The target is an IclR helix-turn-helix domain-containing protein.

Target sequence: MHVLTEVASASGVPDLVAVRFDERMTSERLAAGLGPIGDLTQVRALVAAADGGRTVAQLAAAAQVTRAYLRGSVLPALVDAGWLEPTTGRGSSAVVTPRHLLRPVAADLVTIEAKKAAWQRAVNQAMRHAPSTDACYVALDAIRAAPAIAQRAAIRRLGVGLLTVDPVTCRVTVIARPRRRPHDPAMRTLLAERSWQLVLSGQTTGPTFPVFGRDLTAV

Starting minibinder sequence: MIFTEEEIEKFEDEQFDDFLKKNGKGMSRKFVKFIFSVIKAVVYIFKNGDLDELSDEEVEEYLKR

All structures and binding effects described here were computed, and would need experiments to confirm them.

## Step 1: Phe3 to Met, Glu53 to Asn

With the starting binder as the baseline, Phe3 to Met plus Glu53 to Asn lowered predicted affinity. In the binder's strand, Phe3 had made backbone and packing contacts with target Val3, while Glu53, in a binder loop, had formed a salt bridge with target Arg156. Neutral asparagine cannot supply that charge pairing, but the variant could not be placed reliably, leaving the cause uncertain. Neither substitution was kept.

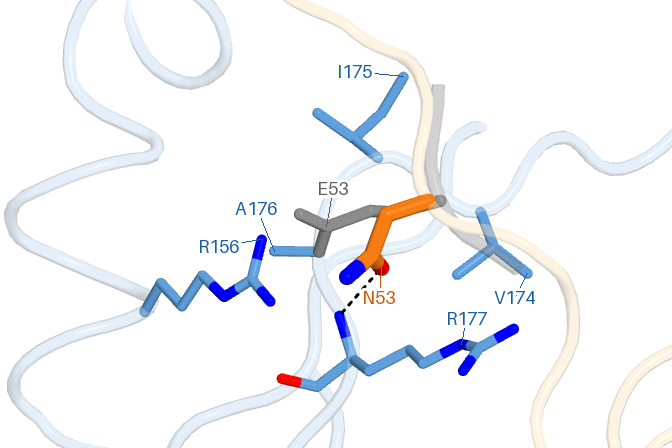
Glu53 to Asn, with the old side chain gray, the new one orange, and target residues, including Arg156 and Arg177, blue. Each close-up shows one of several predicted models, with close polar atoms joined by dashes; the text follows the consensus of the predictions, so the two can differ.

## Step 2: Phe31 to Leu, Leu54 to Lys

The variant with Phe31 to Leu and Leu54 to Lys was expected to bind more weakly than the baseline. Phe31, in the binder's third helix, had rested against target Phe212. Binder loop residue Leu54 had touched target Thr173 and shared a backbone hydrogen bond with target Val174. Both substitutions may have cost nonpolar packing, though no dependable model of the complex emerged. The baseline stood.

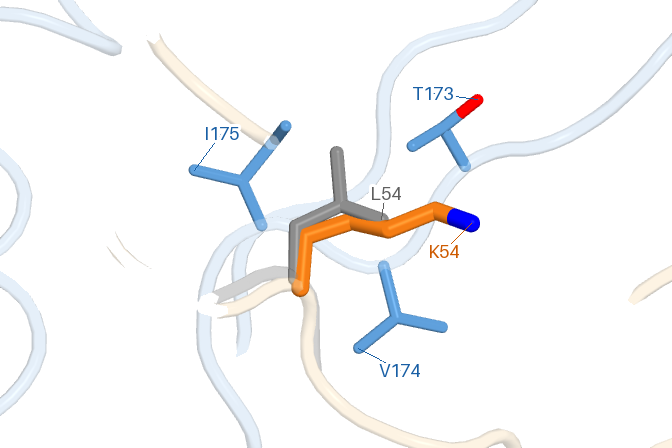
Leu54 to Lys beside target Thr173, Val174 and Ile175.

## Step 3: Met1 to Gln, Leu51 to Tyr

Consider Met1 to Gln with Leu51 to Tyr: predicted affinity stayed about level with the baseline. Binder Gln1 retained the backbone hydrogen bonds to target Thr5, and traded packing on target Phe209 for contacts that included a hydrogen bond to target Thr208. In the binder loop, Tyr51 gained a backbone hydrogen bond to target Arg177. The added polar contacts brought no evident benefit, and the pair was dropped.

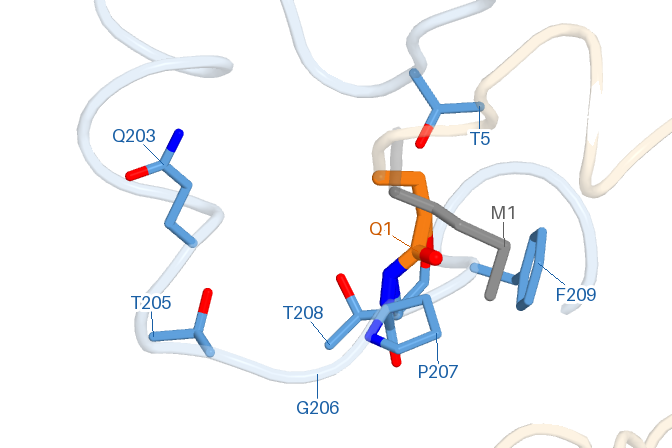
Met1 to Gln near target Thr5, Thr208 and Phe209.

## Step 4: Ile39 to Leu, Asp52 to Glu

In the mutant with Ile39 to Leu and Asp52 to Glu, modelled binding was enhanced. Leu39, in the binder's third helix, kept target Val3 and Leu16 and also reached target Phe212. Binder Phe19 gained target Val211 and Phe212, whereas loop residue Glu52 lost the aspartate's salt bridge with target Arg177. Broader hydrophobic packing plausibly outweighed that loss. Both substitutions entered the baseline.

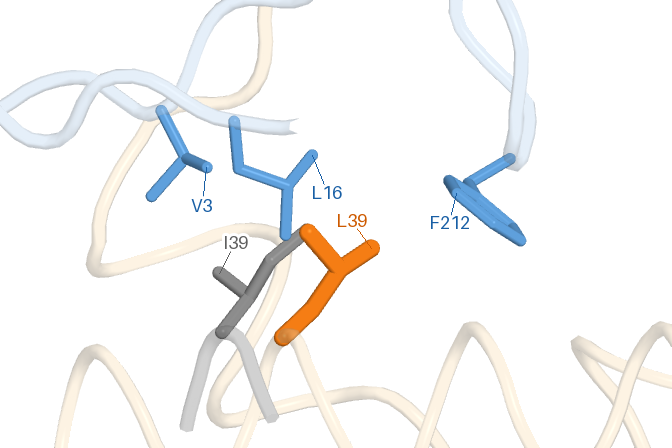
Ile39 to Leu with target Val3, Leu16 and Phe212.

## Step 5: Asp18 to Tyr, Val42 to Trp

Against the new baseline, Asp18 to Tyr plus Val42 to Trp sharply lowered predicted affinity. Asp18, in the binder's second helix, had made no lasting target contact, but Val42 in the third had nestled against target Val3 and Ile112. Tryptophan may be too large for that space, although no trustworthy bound structure was obtained and the tyrosine could have contributed. Both were discarded.

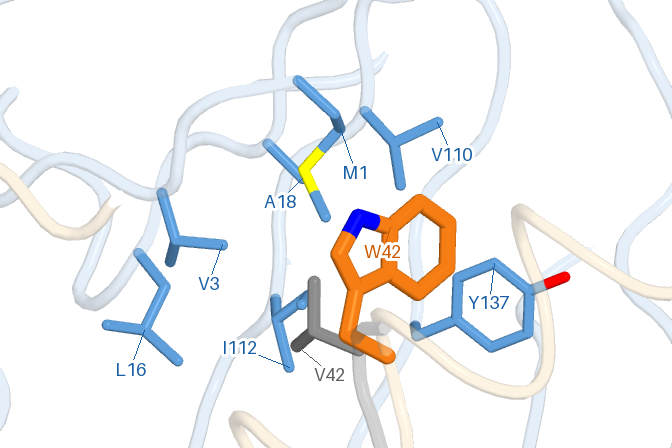
Val42 to Trp among target residues including Val3, Leu16 and Ile112.

## Step 6: Glu5 to Gln, Phe46 to Met

The variant with Glu5 to Gln and Phe46 to Met was expected to bind more tightly than the baseline. In the binder's first helix, Gln5 shed a negative charge while keeping the same contacts with target Met1. In the third, Met46 still touched target Met1, Ala18, Val19 and Asp108, but no longer Arg20 or Val110. A flexible chain may suit this partly polar patch better than a rigid ring, though the charge change could also matter. Both were carried forward.

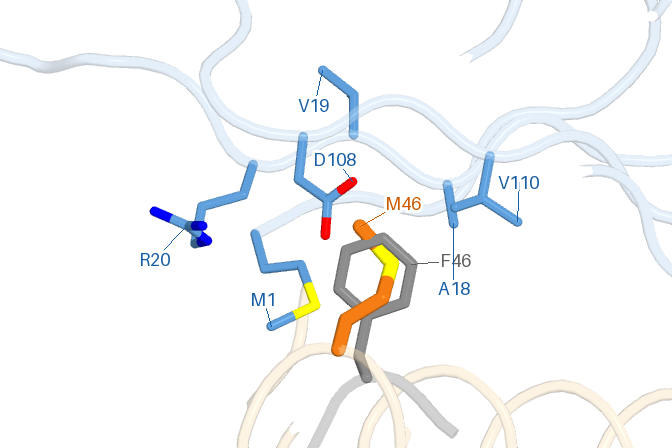
Phe46 to Met with target Met1, Ala18, Val19, Arg20, Asp108 and Val110.

## Step 7: Leu39 to Met

Consider Leu39 to Met alone: relative to the baseline, computed affinity was raised. Leucine had by then been touching target Val3 and Leu16, and methionine kept only Val3. Elsewhere, binder Ile2 gained target Gln203 and binder Phe31 gained target Leu216. The local contacts did not explain the improvement, though an unbranched chain may have let the helix settle differently. Met39 joined the baseline.

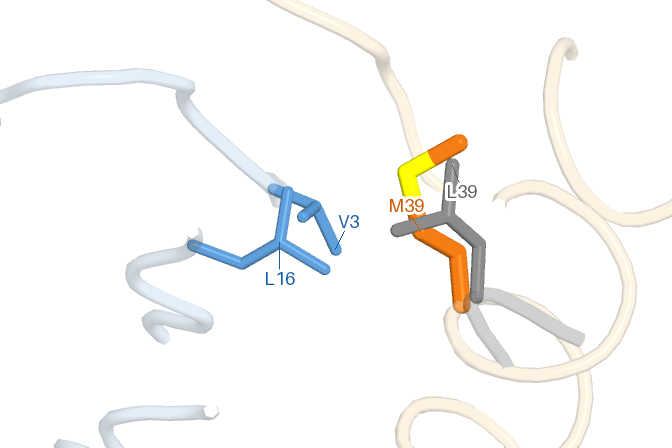
Leu39 to Met beside target Val3 and Leu16.

## Step 8: Phe3 to Met, Ile35 to Val

In the mutant with Phe3 to Met and Ile35 to Val, predicted binding was greatly diminished. The binder shifted: its Met3 lay against target Gly213 instead of pairing with target Val3, and position 35 in its third helix moved from target Phe212 to Leu16. Binder Met1 also lost its hydrogen bonds to target Thr5, suggesting that disrupted strand pairing lay behind the drop. The baseline was retained.

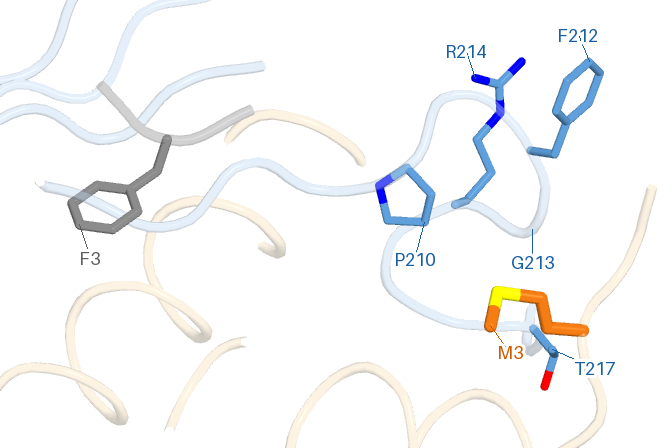
Phe3 to Met near target Phe212 and Gly213, with the old binder overlaid on the new pose.

## Step 9: Glu60 to Asn

Glu60 to Asn kept predicted affinity near baseline. Neither side chain, in the binder's fourth helix, consistently reached the target, which probably explains why the charge mattered little. A hydrogen bond from binder Ser37 to the backbone of target Cys170 disappeared without apparent cost. The substitution was not adopted.

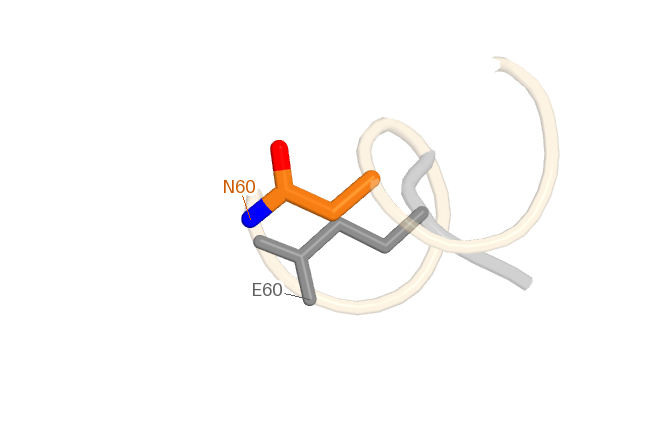
Glu60 to Asn, with no target residue close enough to draw.

## Step 10: Phe31 to Met, Ile45 to Val

The variant with Phe31 to Met and Ile45 to Val, both in the third helix, was expected to bind more tightly than the baseline. Binder Met31 kept target Phe212 and exchanged target Leu216 for Lys116 and Gly213. Binder Val45, although smaller than isoleucine, kept target Tyr137 and added target Leu163 and Val172. Binder Phe19 and Val32 also closed on target Phe212. Slimmer nonpolar side chains may together have seated the helix better, and the pair became part of the baseline.

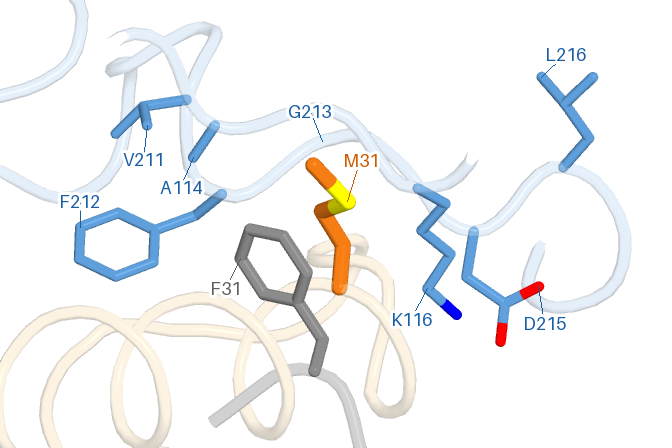
Phe31 to Met near target Lys116, Phe212, Gly213 and Leu216.

## Step 11: Lys25 to Tyr

Consider Lys25 to Tyr: predicted affinity fell far below the baseline. This binder loop position had no persistent target contact with either side chain, yet binder Met1, Phe3 and Phe19 all lost target Phe212. The effect was presumably indirect, perhaps through the loop's shape or charge. Lys25 stayed.

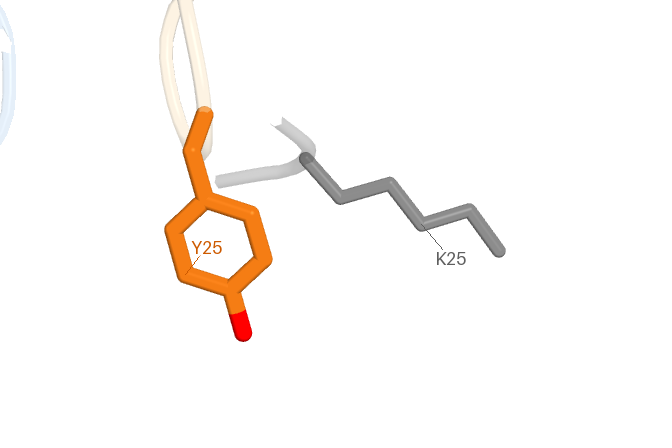
Lys25 to Tyr, with no target residue near enough to show.

## Step 12: Phe3 to Met, Lys25 to Tyr

In the mutant combining Phe3 to Met and Lys25 to Tyr, modelled binding was severely diminished. Neither new residue held a target contact, the binder moved, and its strand lost the backbone hydrogen bonds to target Val3 and Thr5. Because Tyr25 had been very costly alone, the share due to Met3 was unclear. Neither was kept.

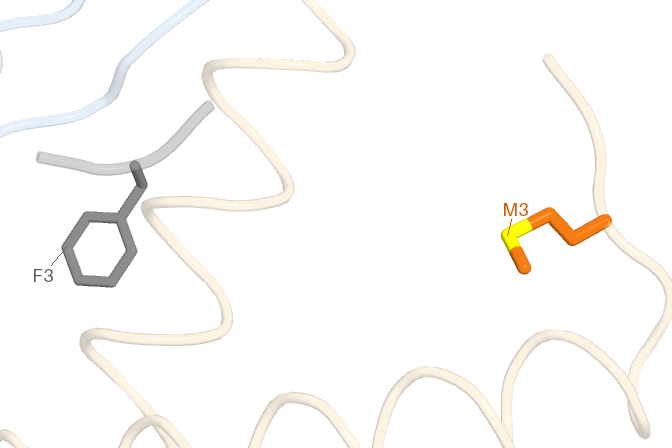
Phe3 to Met, with the old binder laid over the new pose and no target residue within drawing range.

## Step 13: Ile35 to Val, Val45 to Glu

Ile35 to Val plus Val45 to Glu left computed affinity roughly at baseline. Binder Val35 retained target Val211 and Phe212 and added target Leu16. Binder Glu45 gave up packing with target Tyr137, Leu163 and Val172 for a salt bridge with target Arg177. The gains may have offset the lost hydrophobic contact. The baseline remained unchanged.

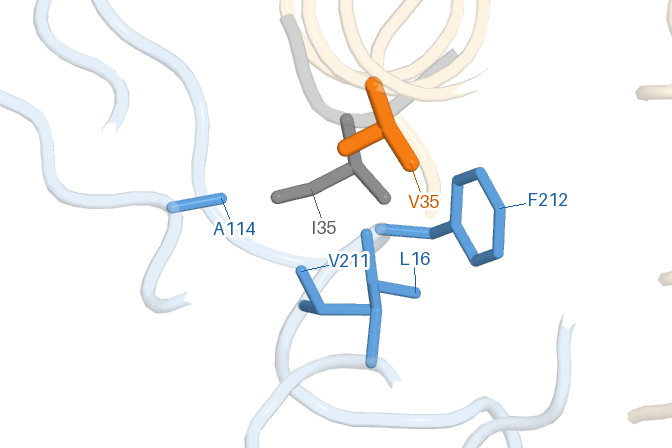
Ile35 to Val with target Leu16, Ala114, Val211 and Phe212.

## Step 14: Phe3 to Met, Glu60 to Asn

The variant with Phe3 to Met and Glu60 to Asn was expected to bind far more weakly than the baseline. Binder Phe3 had paired with target Val3 and leaned on target Phe212. Met3 did neither, and the displaced binder lost its hydrogen bonds to target Thr5. Since Asn60 remained off the interface and had been neutral on an earlier baseline, losing the aromatic ring was the likelier cause. Both were set aside.

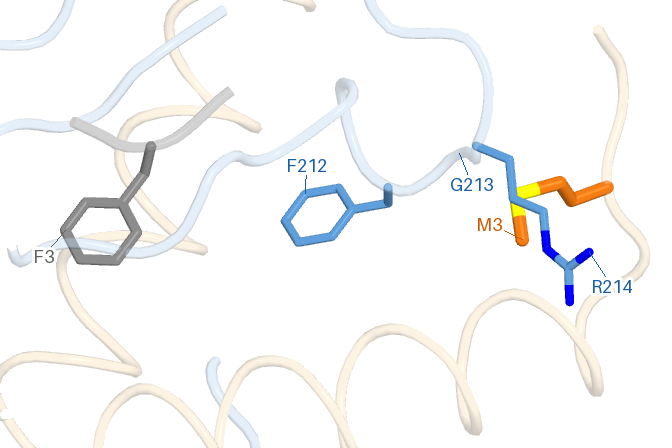
Phe3 to Met near target Phe212, Gly213 and Arg214, with the old binder superposed on the new pose.

## Step 15: Lys47 to Val

Consider Lys47 to Val, in the binder's third helix: relative to the baseline, predicted affinity was lowered. Both side chains only grazed target Met1, so local contacts offered no explanation. Farther away, binder Met1 lost target Phe209, and binder Phe3 and Phe19 lost target Phe212. Valine favors helices less than lysine does, which might have disturbed the fold. Lys47 was retained.

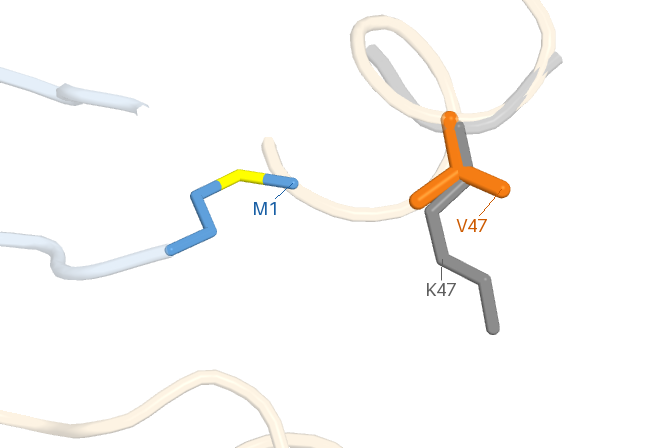
Lys47 to Val beside target Met1.

## Step 16: Lys25 to Tyr, Phe34 to Ile

In the mutant with Lys25 to Tyr and Phe34 to Ile, predicted binding was strongly diminished. Phe34, in the binder's third helix, had spanned target Ala114, Lys115, Lys116, Leu140 and Asp141. Isoleucine instead met target Val165, Pro167 and Phe212, while binder Tyr25 merely brushed the target. The broad ring may fit its site better, but the tyrosine alone had already produced a large drop. The pair was rejected.

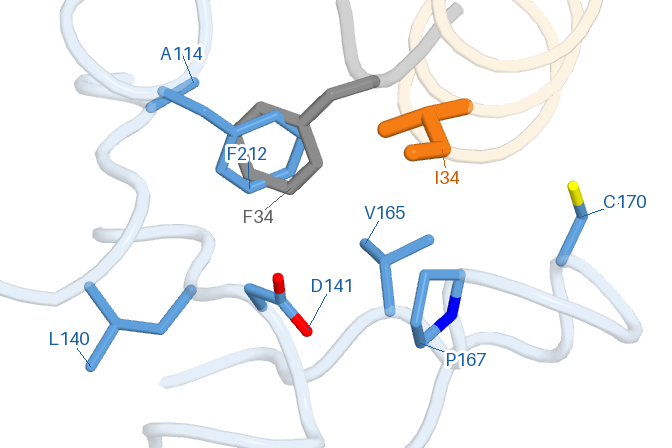
Phe34 to Ile among target residues including Ala114, Leu140, Val165 and Phe212.

## Step 17: Leu63 to Tyr

Compared with the baseline, Leu63 to Tyr lowered predicted affinity. In the binder's fourth helix, tyrosine touched target Ala146 and Ile149 as leucine had. However, neighboring binder Tyr62 lost its hydrogen bond to target Thr164 and its packing with target Thr173, suggesting that the extra bulk nudged the helix. Leu63 stayed.

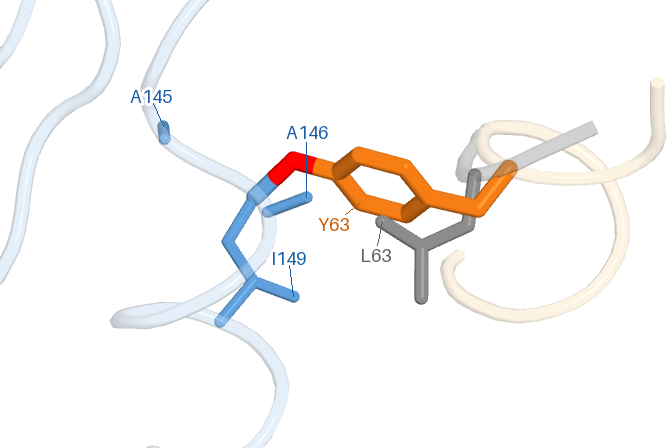
Leu63 to Tyr with target Ala145, Ala146 and Ile149.

## The resulting design

The best design was the baseline reached in step 10, predicted to bind far better than the starting binder. It carried Glu5 to Gln, Phe31 to Met, Ile39 to Met (by way of leucine), Ile45 to Val, Phe46 to Met and Asp52 to Glu.

Final sequence: MIFTQEEIEKFEDEQFDDFLKKNGKGMSRKMVKFIFSVMKAVVYVMKNGDLEELSDEEVEEYLKR

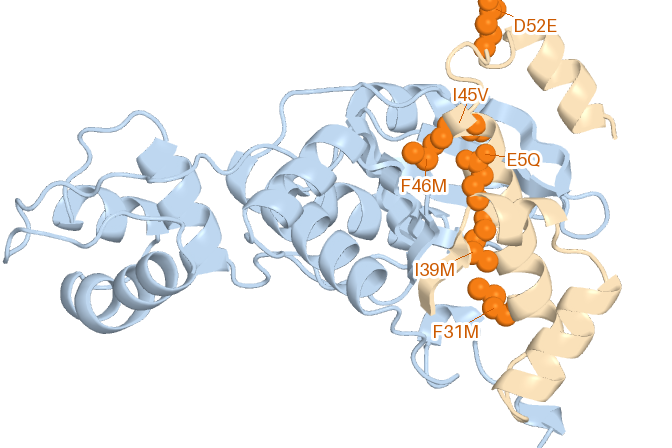
The final complex, with the target pale blue, the binder pale orange, and side chains that differ from the start as orange spheres.

The predictions favored a binder strand whose residues 1 and 3 paired with the backbone of target Thr5 and Val3, with phenylalanine at position 3. They also favored a nonpolar face on the third helix: Met31 and Ile35 around target Phe212, aromatic Phe34 by target Ala114 and Leu140, flexible methionines at 39 and 46, and compact valines at 42 and 45. Of these helix choices, only Met39 was tested in isolation.

Farther along, the favored binder kept acidic Glu53 and Asp56 opposite target Arg156 and Arg152, a backbone hydrogen bond from Leu54 to target Val174, and Tyr62 and Leu63 against target Ile149. Extra polar contacts alone did not ensure a predicted gain.

The predictions argued against Tyr25, Val47 and Tyr63 in the binder, each unfavorable alone, and against Met3, which fared worse in every combination tried. Binder Leu31, Ile34, Trp42, Asn53 and Lys54 were also suspect, though each appeared only alongside another substitution.